# Fitting an antibody to a helix-turn-helix protein

A small helical protein poses a mixed chemical problem: charged, polar and oily side chains lie close together, and a binder must suit them all with a few connected loops. The target here is a helix-turn-helix protein from the Terrabacteria group, possibly one domain of a longer chain, and the binder is an antibody Fv. All structures and binding outcomes below are computed predictions, not laboratory measurements.

Target sequence: MNWKEAKKIIASDPEVAQALKENEVEYKIIMQVLNARLEKKMTQKDLAVLANTQQANIARLESGKSNPSVNFLSKVAKGLGKKLEIRFV

Starting design: VH: EVQLVESGGGLVQPGGSLRLSCVASGLNLNAYAMSWVRQAPGKGLEWVSAISGIFGITYYSDSVKGRFTISRDSSMNTLYLQMDSLRVEDTAVYFCARDLGPSPPRTFVPNGQLDYWGQGTLVTVSS VL: QSVVTQPPSVSAAPGQKVTISCSGGSFNIGGSDVSWYQQLPGTAPKLLIYDNNKRPSGIPDRFSGSKSGTSATLDITGLQTGDEADYYCGTLDLLLDAGVFGGGTKLTVL

This is the structural model for those sequences.
């Protein structure tokens, strides 16, 4: 599922749409990590091993319970076989 | 305003199957994590299964893994629990419940905090 | 048995305070938010406390929650006869990737 499709589902519920407006960057990060992990058919534990971290840290990232560092996100991206790119738009 | 209504419970023999339904109103089911929780007669609450919003990632307790399947139908705004290979110990009232709402940002991932509950449907597994 | 434990029962007189404990480990109570539920006889559970110490709309402030380390507590002050119910704590276990409830505590108001 791409971000455009996910935004349609999120925006269809007023309470969730408000949370999206207030936290869009966090939602985008979570969605990209989840989408990439699921496309590769990896468990959270599989990703944690490849990113050299604990499963609990992947679980916290994907649940929105963490404020991840750039370094941590870079390790997660490498574990996904991807490069982290940040743009200011 | 938010309502969850379970159905599909009944009497079934060990080894049998049932499908539970939970119809939601006042919310878009796909935007939230949803859970099934059961309570055996005279016993406490037991978490059974959850499905995340958006991607529909599924989670199961060890006691039901491989026998139960959680799913949803977005067009019907309905959550399902397919229960196969039923055992006597699966006898319980089954509740569906919504995981915590949109503030702060955790609306589509299970958090284990259930803010709306249905009234439950009874499943009895007996020979 | 549940990996999260509660006392099986507590009791106090009307107007008094009661505290219900919930004990677990670093990957459930210690690593995740704790919620509390009230279940009146013959009814579905109702959320009392979420995010360790927050009350949903409509829950009076005589219900309060807290968490320290791997333990959580629910405090109920100004006890009323209508508070007689079963009380459960709940959390997420990050290793099991699963929800967990405590065994429940029966509150009797004498």
């Amino acid at each position: 599922m791409n971000w455009k499709e996910a935004k349609k589902i999120i925006a269809s519920d007023p309470e969730v749409a408000q949370a999206l407006k207030e936290n869009e960057v966090e939602y985008k990060i979570i969605m990209q990590v989840l989408n990439a992990r699921l496309e590769k058919k990896m468990t959270q534990k599989d990703l944690a091993v490849l990113a050299n971290t604990q499963q609990a840290n992947i679980a916290r990232l994907e649940s929105g319970k963490s404020n991840p560092s750039v370094n941590f996100l870079s390790k997660v991206a490498k574990g996904l076989g991807k490069k982290l790119e940040i743009r200011f738009v | 305003e938010v309502q969850l209504v379970e159905s599909g419970g009944g009497l079934v023999q060990p080894g049998g199957s049932l499908r539970l339904s939970c119809v939601a109103s006042g919310l878009n089911l796909n935007a939230y994590a949803m859970s099934w929780v059961r309570q055996a007669p005279g016993k406490g609450l037991e978490w059974v299964s959850a499905i995340s919003g958006i991607f529909g990632i599924t989670y199961y307790s060890d006691s039901v893994k491989g026998r139960f399947t959680i799913s949803r139908d977005s067009s019907m705004n309905t959550l399902y629990l397919q229960m196969d290979s039923l055992r006597v110990e699966d006898t319980a009232v089954y509740f569906c419940a919504r995981d915590l709402g949109p503030s702060p940002p955790r609306t589509f991932v299970p958090n284990g905090q259930l803010d709306y509950w249905g009234q439950g449907t009874l499943v009895t597994v007996s020979s | 048995q549940s990996v999260v434990t509660q006392p099986p029962s507590v009791s106090a007189a009307p107007g008094q305070k009661v505290t219900i404990s919930c004990s677990g480990g670093s990957f459930n109570i210690g690593g995740s938010d704790v919620s509390w539920y009230q279940q009146l006889p013959g009814t579905a559970p109702k959320l009392l406390i979420y995010d360790n110490n927050k009350r949903p709309s409509g829950i009076p402030d005589r219900f309060s929650g807290s968490k320290s380390g791997t333990s959580a507590t629910l405090d109920i002050t100004g006890l009323q006869t209508g508070d007689e119910a079963d009380y459960y704590c709940g959390t997420l276990d990050l290793l099991l990737d699963a929800g967990v409830f405590g065994g429940g505590t029966k509150l009797t108001v004498l």

The prefixes H: and L: mark the antibody's heavy and light chains, each numbered sequentially, and unprefixed residues belong to the target. Each mutant is built on and compared with the best design so far, called the reference.

## CDR-H2 and the edges of the site

With H:Ile54→Val and H:Phe55→Leu, the binder is predicted to bind more readily, and this mutant becomes the reference. H:Val54 keeps Ala6 and Ile10 but releases Met1 and Ile9, while H:Leu55 keeps Met1, Leu34 and Asn35 but releases Met31. CDR-H3 gains hydrogen bonds to Asn23 and the Glu62 backbone, so the smaller side chains may let the antibody settle differently.

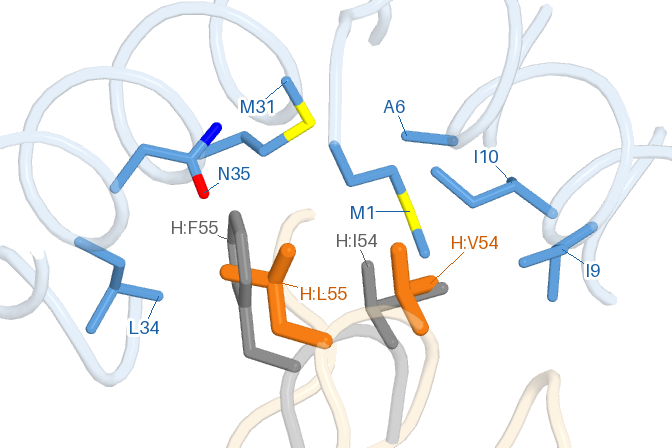
H:Phe55→Leu and H:Ile54→Val near Met1, Ile10 and Leu34, with old side chains gray, new ones orange and target residues blue. In every panel, a dashed line is a polar contact in that particular model; the description keeps to bonds found in a majority of the models.

The mutant with H:Leu55→Asn and L:Leu95→Phe underperforms the reference in the prediction. H:Asn55 trades packing on Met1 and Leu34 for a hydrogen bond to Asn35, probably a poor exchange on an oily patch. The L:Phe95 backbone bonds to Gln55, but H:Tyr32 and H:Arg98 lose their polar links to Glu15.

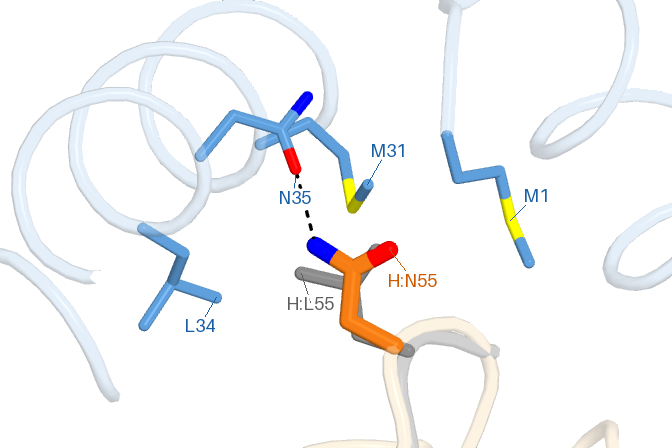
H:Leu55→Asn beside Met1, Met31, Leu34 and Asn35.

For H:Thr107→Ile with L:Asp33→Arg, predicted binding is far lower. No reliable pose emerges, so only the old contacts offer clues. The threonine bonded to the Glu62 backbone, which an isoleucine side chain cannot do, and the aspartate paired with Lys65, which arginine could repel.

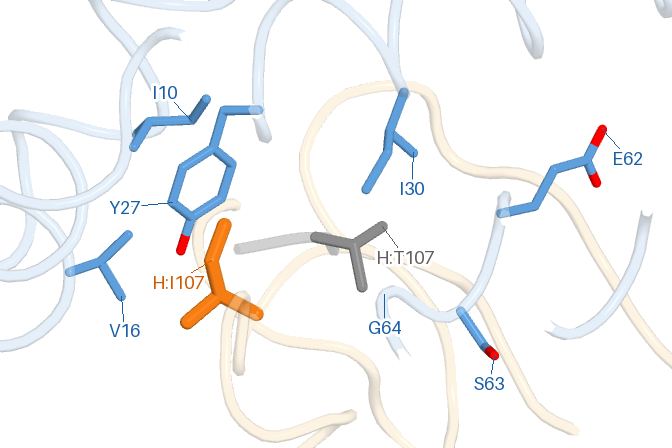
H:Thr107→Ile near Ile30, Glu62 and Ser63, with the mutant laid onto the earlier design's pose.

## CDR-H1 and CDR-H3

After H:Tyr32→Arg, H:Thr107→Pro and H:Asn111→His, modelled binding improves, and all three swaps are kept. H:Arg32 replaces hydrogen bonds to Asp13 and Glu15 with salt bridges, a natural match for these acids, though H:Arg98 loses its bridge to Glu15. H:Pro107 packs on Val16 and gives up the Glu62 bond, which is evidently dispensable here. H:His111 rests against Lys65, where the asparagine formed a hydrogen bond.

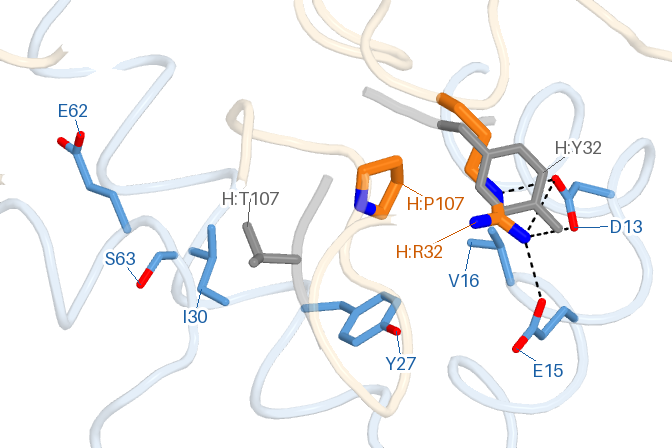
H:Tyr32→Arg and H:Thr107→Pro with Asp13, Glu15, Val16 and Glu62.

Given H:Asn28→Thr and H:Arg106→Val, the binder is expected to engage the target more readily, making this the new reference. H:Thr28 still touches Ser12, without the former hydrogen bond. H:Val106 stays on Tyr27 but forfeits a salt bridge to Glu26, while H:Pro107 now reaches Ile10 and Tyr27. Closer nonpolar packing may outweigh the lost charge pair.

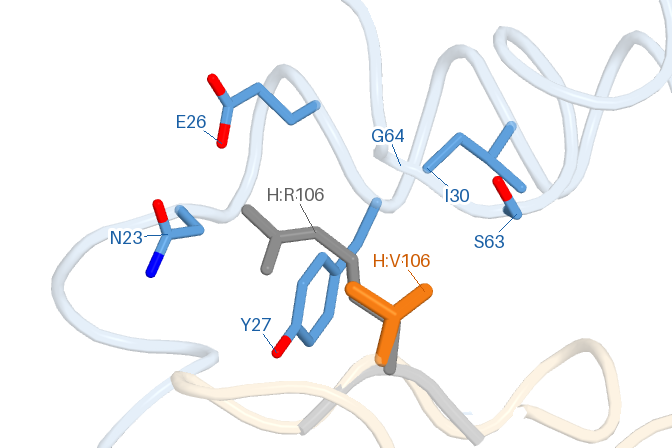
H:Arg106→Val near Glu26, Tyr27 and Ile30.

## The light chain

The mutant with L:Gly31→Phe is predicted to outbind the reference and replaces it. The glycine only grazed Lys65, whereas the ring lies across Ala56, Ala59 and Arg60, taking over surface from L:Phe27 and L:Leu94. This lone swap earns the credit, probably because small alanines leave room for a flat ring against the helix.

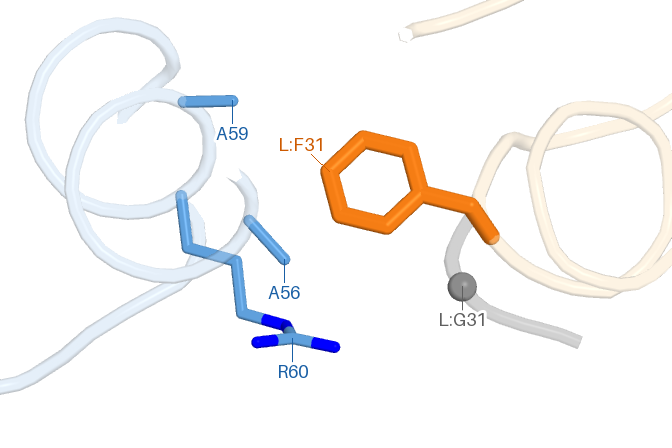
L:Gly31→Phe against Ala56, Ala59 and Arg60.

For H:Val109→Ile with L:Leu94→Arg, computed binding is much lower. H:Ile109 retains Leu34 and Ser63 but loses Glu62. L:Leu94 packed on Gln55 and Ala56 and bonded to Gln55 through its backbone, but the arginine only skims the surface. That loss is a plausible cause, though the swaps are not separated.

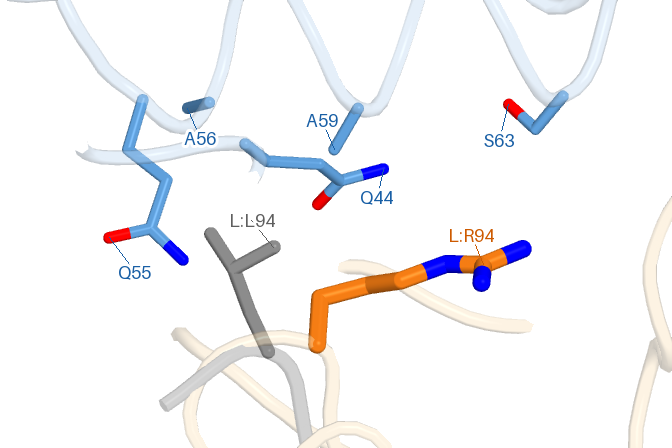
L:Leu94→Arg near Gln55, Ala56 and Ala59.

## The central hydrophobic surface

With H:Pro105→Thr and H:Pro107→Ser, predicted binding deteriorates sharply. H:Thr105 loses the packing on Glu15, Val16 and Ala19 and the backbone bond to Tyr27. H:Ser107 makes no lasting contact where proline covered Ile10, Val16 and Tyr27. Small polar residues probably leave this surface poorly covered, and may loosen the loop.

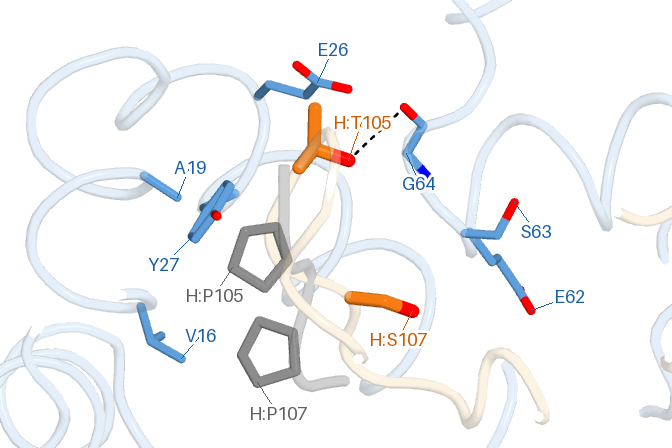
H:Pro105→Thr and H:Pro107→Ser near Val16, Ala19 and Tyr27.

Carrying H:Val54→Trp, H:Pro104→Leu and H:Phe108→Val, the binder is predicted to bind far less readily. The tryptophan leaves Ala6 and Ile9 and reaches Trp3, Tyr27 and Met31, while position H:104 stays marginal. H:Phe108 spanned Tyr27, Ile30, Met31 and Leu34, but valine reaches only Leu34. Bulk added on one loop apparently fails to replace a ring removed from another.

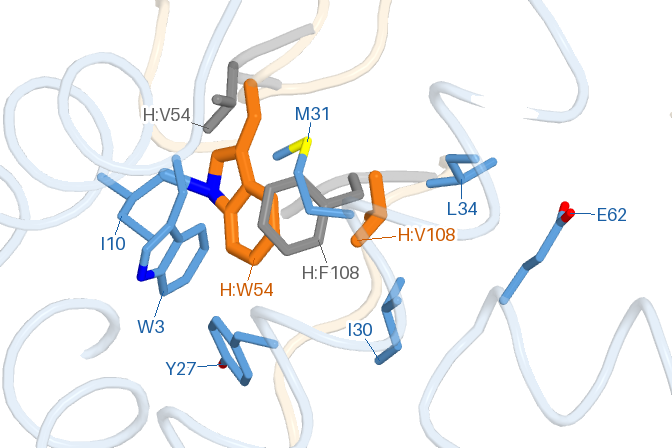
H:Val54→Trp and H:Phe108→Val among Trp3, Tyr27, Met31 and Leu34.

The mutant with H:Arg32→Phe, H:Leu55→Ile and H:Arg98→Leu is computed to fall far short of the reference, and it has no dependable pose. Both arginines formed salt bridges to Asp13, and H:Arg32 also paired with Glu15. Removing those charges seems likelier to matter than reshaping the side chain on Met1, Met31 and Leu34.

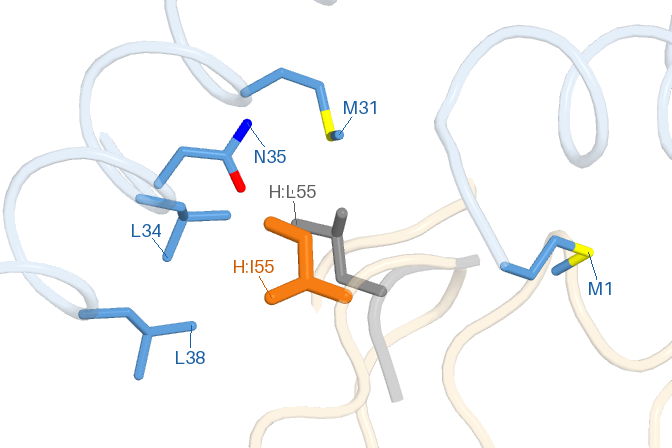
H:Leu55→Ile beside Met1, Met31 and Leu34.

For H:Val54→Leu with H:Phe108→Ser, expected binding is far lower. H:Leu54 adds contacts with Met1 and Met31, but H:Ser108 exchanges all the ring's packing for a hydrogen bond to the Glu62 backbone. As with valine, shrinking H:108 is the likely problem, although position H:54 changes in both mutants too.

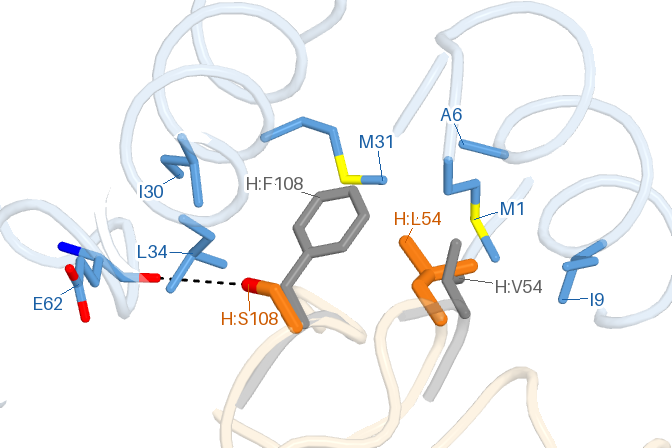
H:Val54→Leu and H:Phe108→Ser near Met1, Met31, Leu34 and Glu62.

## CDR-H3 and its neighbors

After H:Leu100→Phe, H:Gly101→Ile and H:Pro105→Leu, predicted binding improves, and the mutant becomes the reference. Neither H:100 nor H:101 had a stable contact before. Now H:Phe100 brushes Glu15, and H:Ile101 packs on Val16, which H:Pro105 used to cover. H:Leu105 keeps the backbone bond to Tyr27 and lies against Lys65, while H:Ser103 gains hydrogen bonds to Glu22 and Asn23. Proline at H:105 is thus replaceable, perhaps because another residue takes over its packing.

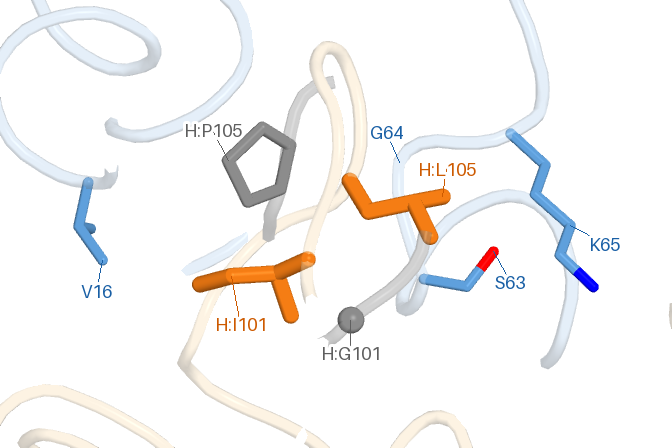
H:Pro105→Leu and H:Gly101→Ile near Val16 and Lys65, with the old binder laid onto the new pose.

With H:Ile57→Met, H:Phe100→Pro and L:Ser32→Val, the modelled binder engages far less readily. The methionine adds Leu34 to its Leu38 contact, the other two positions lose only glancing contacts, and H:Pro107 slips off Ile10. These changes hardly explain so large a drop, though proline at H:100 may distort the loop.

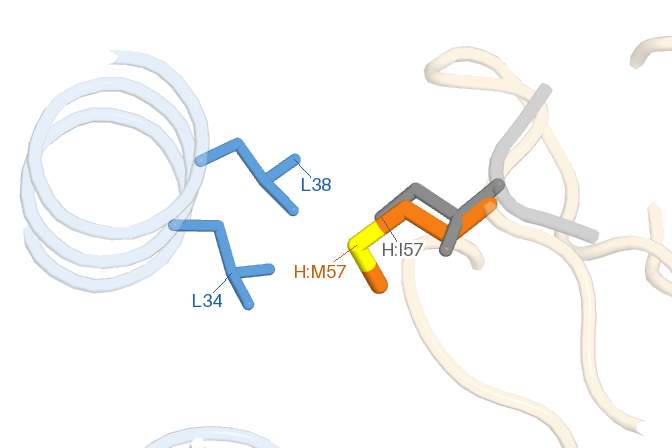
H:Ile57→Met beside Leu34 and Leu38.

The mutant with H:Pro107→Leu, H:Val109→Glu and L:Leu95→Phe is predicted to underperform the reference by a wide margin. H:Leu107 loses Ile10, L:Phe95 finds no steady partner, and H:Ser103 loses its hydrogen bonds. H:Glu109 bonds to Gln44 but abandons Leu34 and Ser63 and sits near Glu62, where like charges probably repel.

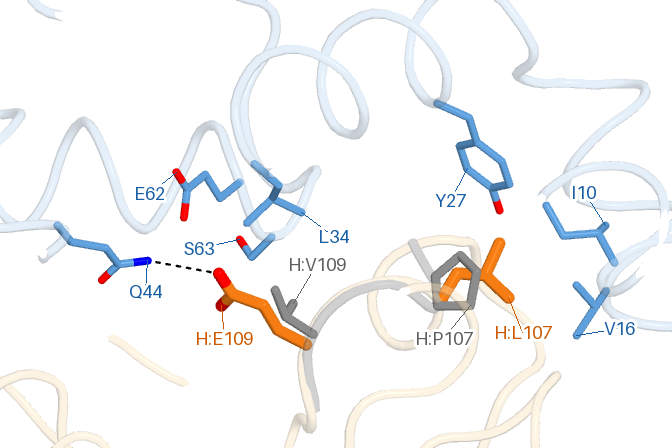
H:Pro107→Leu and H:Val109→Glu near Ile10, Leu34, Gln44 and Glu62.

## Around Lys65 and CDR-L1

For L:Asp33→Tyr, predicted binding is about steady, and the reference stands. The ring packs on Lys65 in place of the salt bridge, and L:Leu94 loses its backbone bond to Gln55. Lysine offers a hydrocarbon stem as well as a charge, and either seems a workable contact.

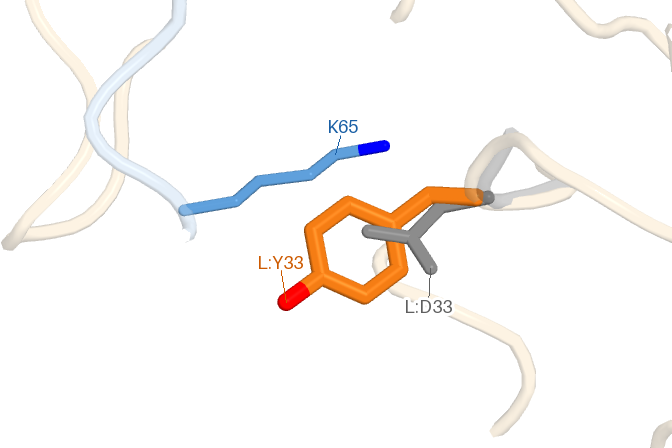
L:Asp33→Tyr beside Lys65.

With H:Thr28→Ser, H:Leu105→Ala and L:Asp33→Arg, computed binding deteriorates. H:Ser28 preserves the Ser12 contacts, and H:Ala105 keeps the backbone bond to Tyr27 but no longer reaches Lys65. L:Arg33 offers that lysine neither a salt bridge nor real packing. Neglect of Lys65 may explain the decline, as may the loss of the hydrogen bonds from H:Ser103.

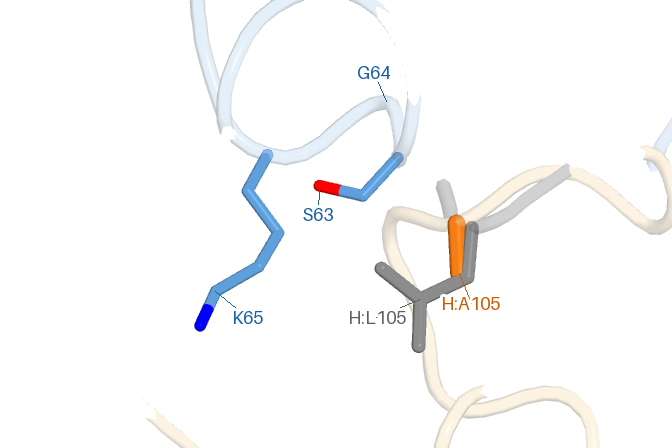
H:Leu105→Ala near Ser63, Gly64 and Lys65.

Given H:Thr28→Asp and L:Phe31→Gln, the binder is predicted to bind much as before, and neither swap is kept. H:Asp28 maintains the packing and hydrogen bond at Ser12. L:Gln31 touches Ala56 but releases Ala59 and Arg60, suggesting that the earlier gain over glycine may not require a ring.

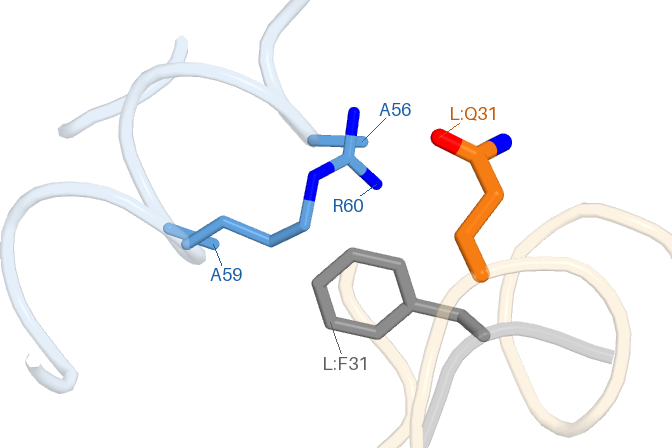
L:Phe31→Gln near Ala56, Ala59 and Arg60.

## What the target asks of a binder

The best design is the reference completed by H:Phe100, H:Ile101 and H:Leu105. It has a confidently modelled interface and is predicted to bind far better than the starting antibody.

Final design: VH: EVQLVESGGGLVQPGGSLRLSCVASGLTLNARAMSWVRQAPGKGLEWVSAISGVLGITYYSDSVKGRFTISRDSSMNTLYLQMDSLRVEDTAVYFCARDFIPSPLVPFVPHGQLDYWGQGTLVTVSS VL: QSVVTQPPSVSAAPGQKVTISCSGGSFNIGFSDVSWYQQLPGTAPKLLIYDNNKRPSGIPDRFSGSKSGTSATLDITGLQTGDEADYYCGTLDLLLDAGVFGGGTKLTVL

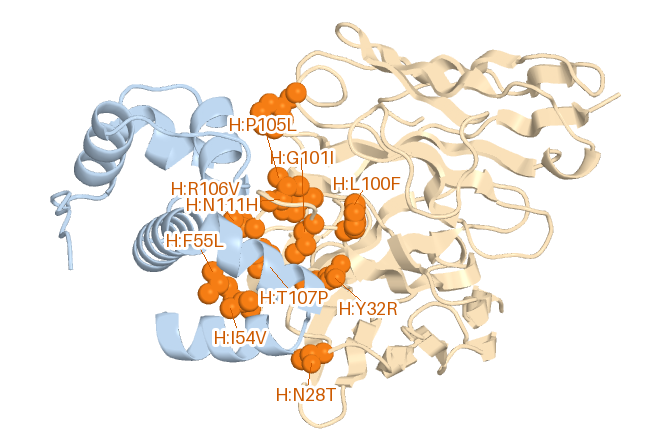
The whole final complex, with the target pale blue, the binder pale orange and side chains that differ from the start as orange spheres.

Most swaps come in groups, so preferences at single positions are largely inferred. The predictions favor a nonpolar center: H:Phe108 across Ile10, Tyr27, Met31 and Leu34, flanked by H:Val106, H:Pro107 and H:Val109, with H:Ile101 on Val16. Beside it, they favor modest aliphatic side chains, H:Val54 on Ala6, Ile9 and Ile10 and H:Leu55 on Met31 and Leu34.

Around the rim, they favor a positive charge at H:32 facing Asp13 and Glu15, hydrogen bonds from H:Ser103 to Glu22 and Asn23, and H:Leu105 with aspartate or tyrosine at L:33 against Lys65. L:Leu94 and a substantial side chain at L:31 cover the helix around Ala56, while H:28 accepts several small polar residues.

The predictions argue against shrinking H:108, putting polar side chains at H:55 or H:107, removing the arginines near Asp13, and placing arginine at L:94. They also disfavor like charges, whether an acid near Glu62 or a base near Lys65.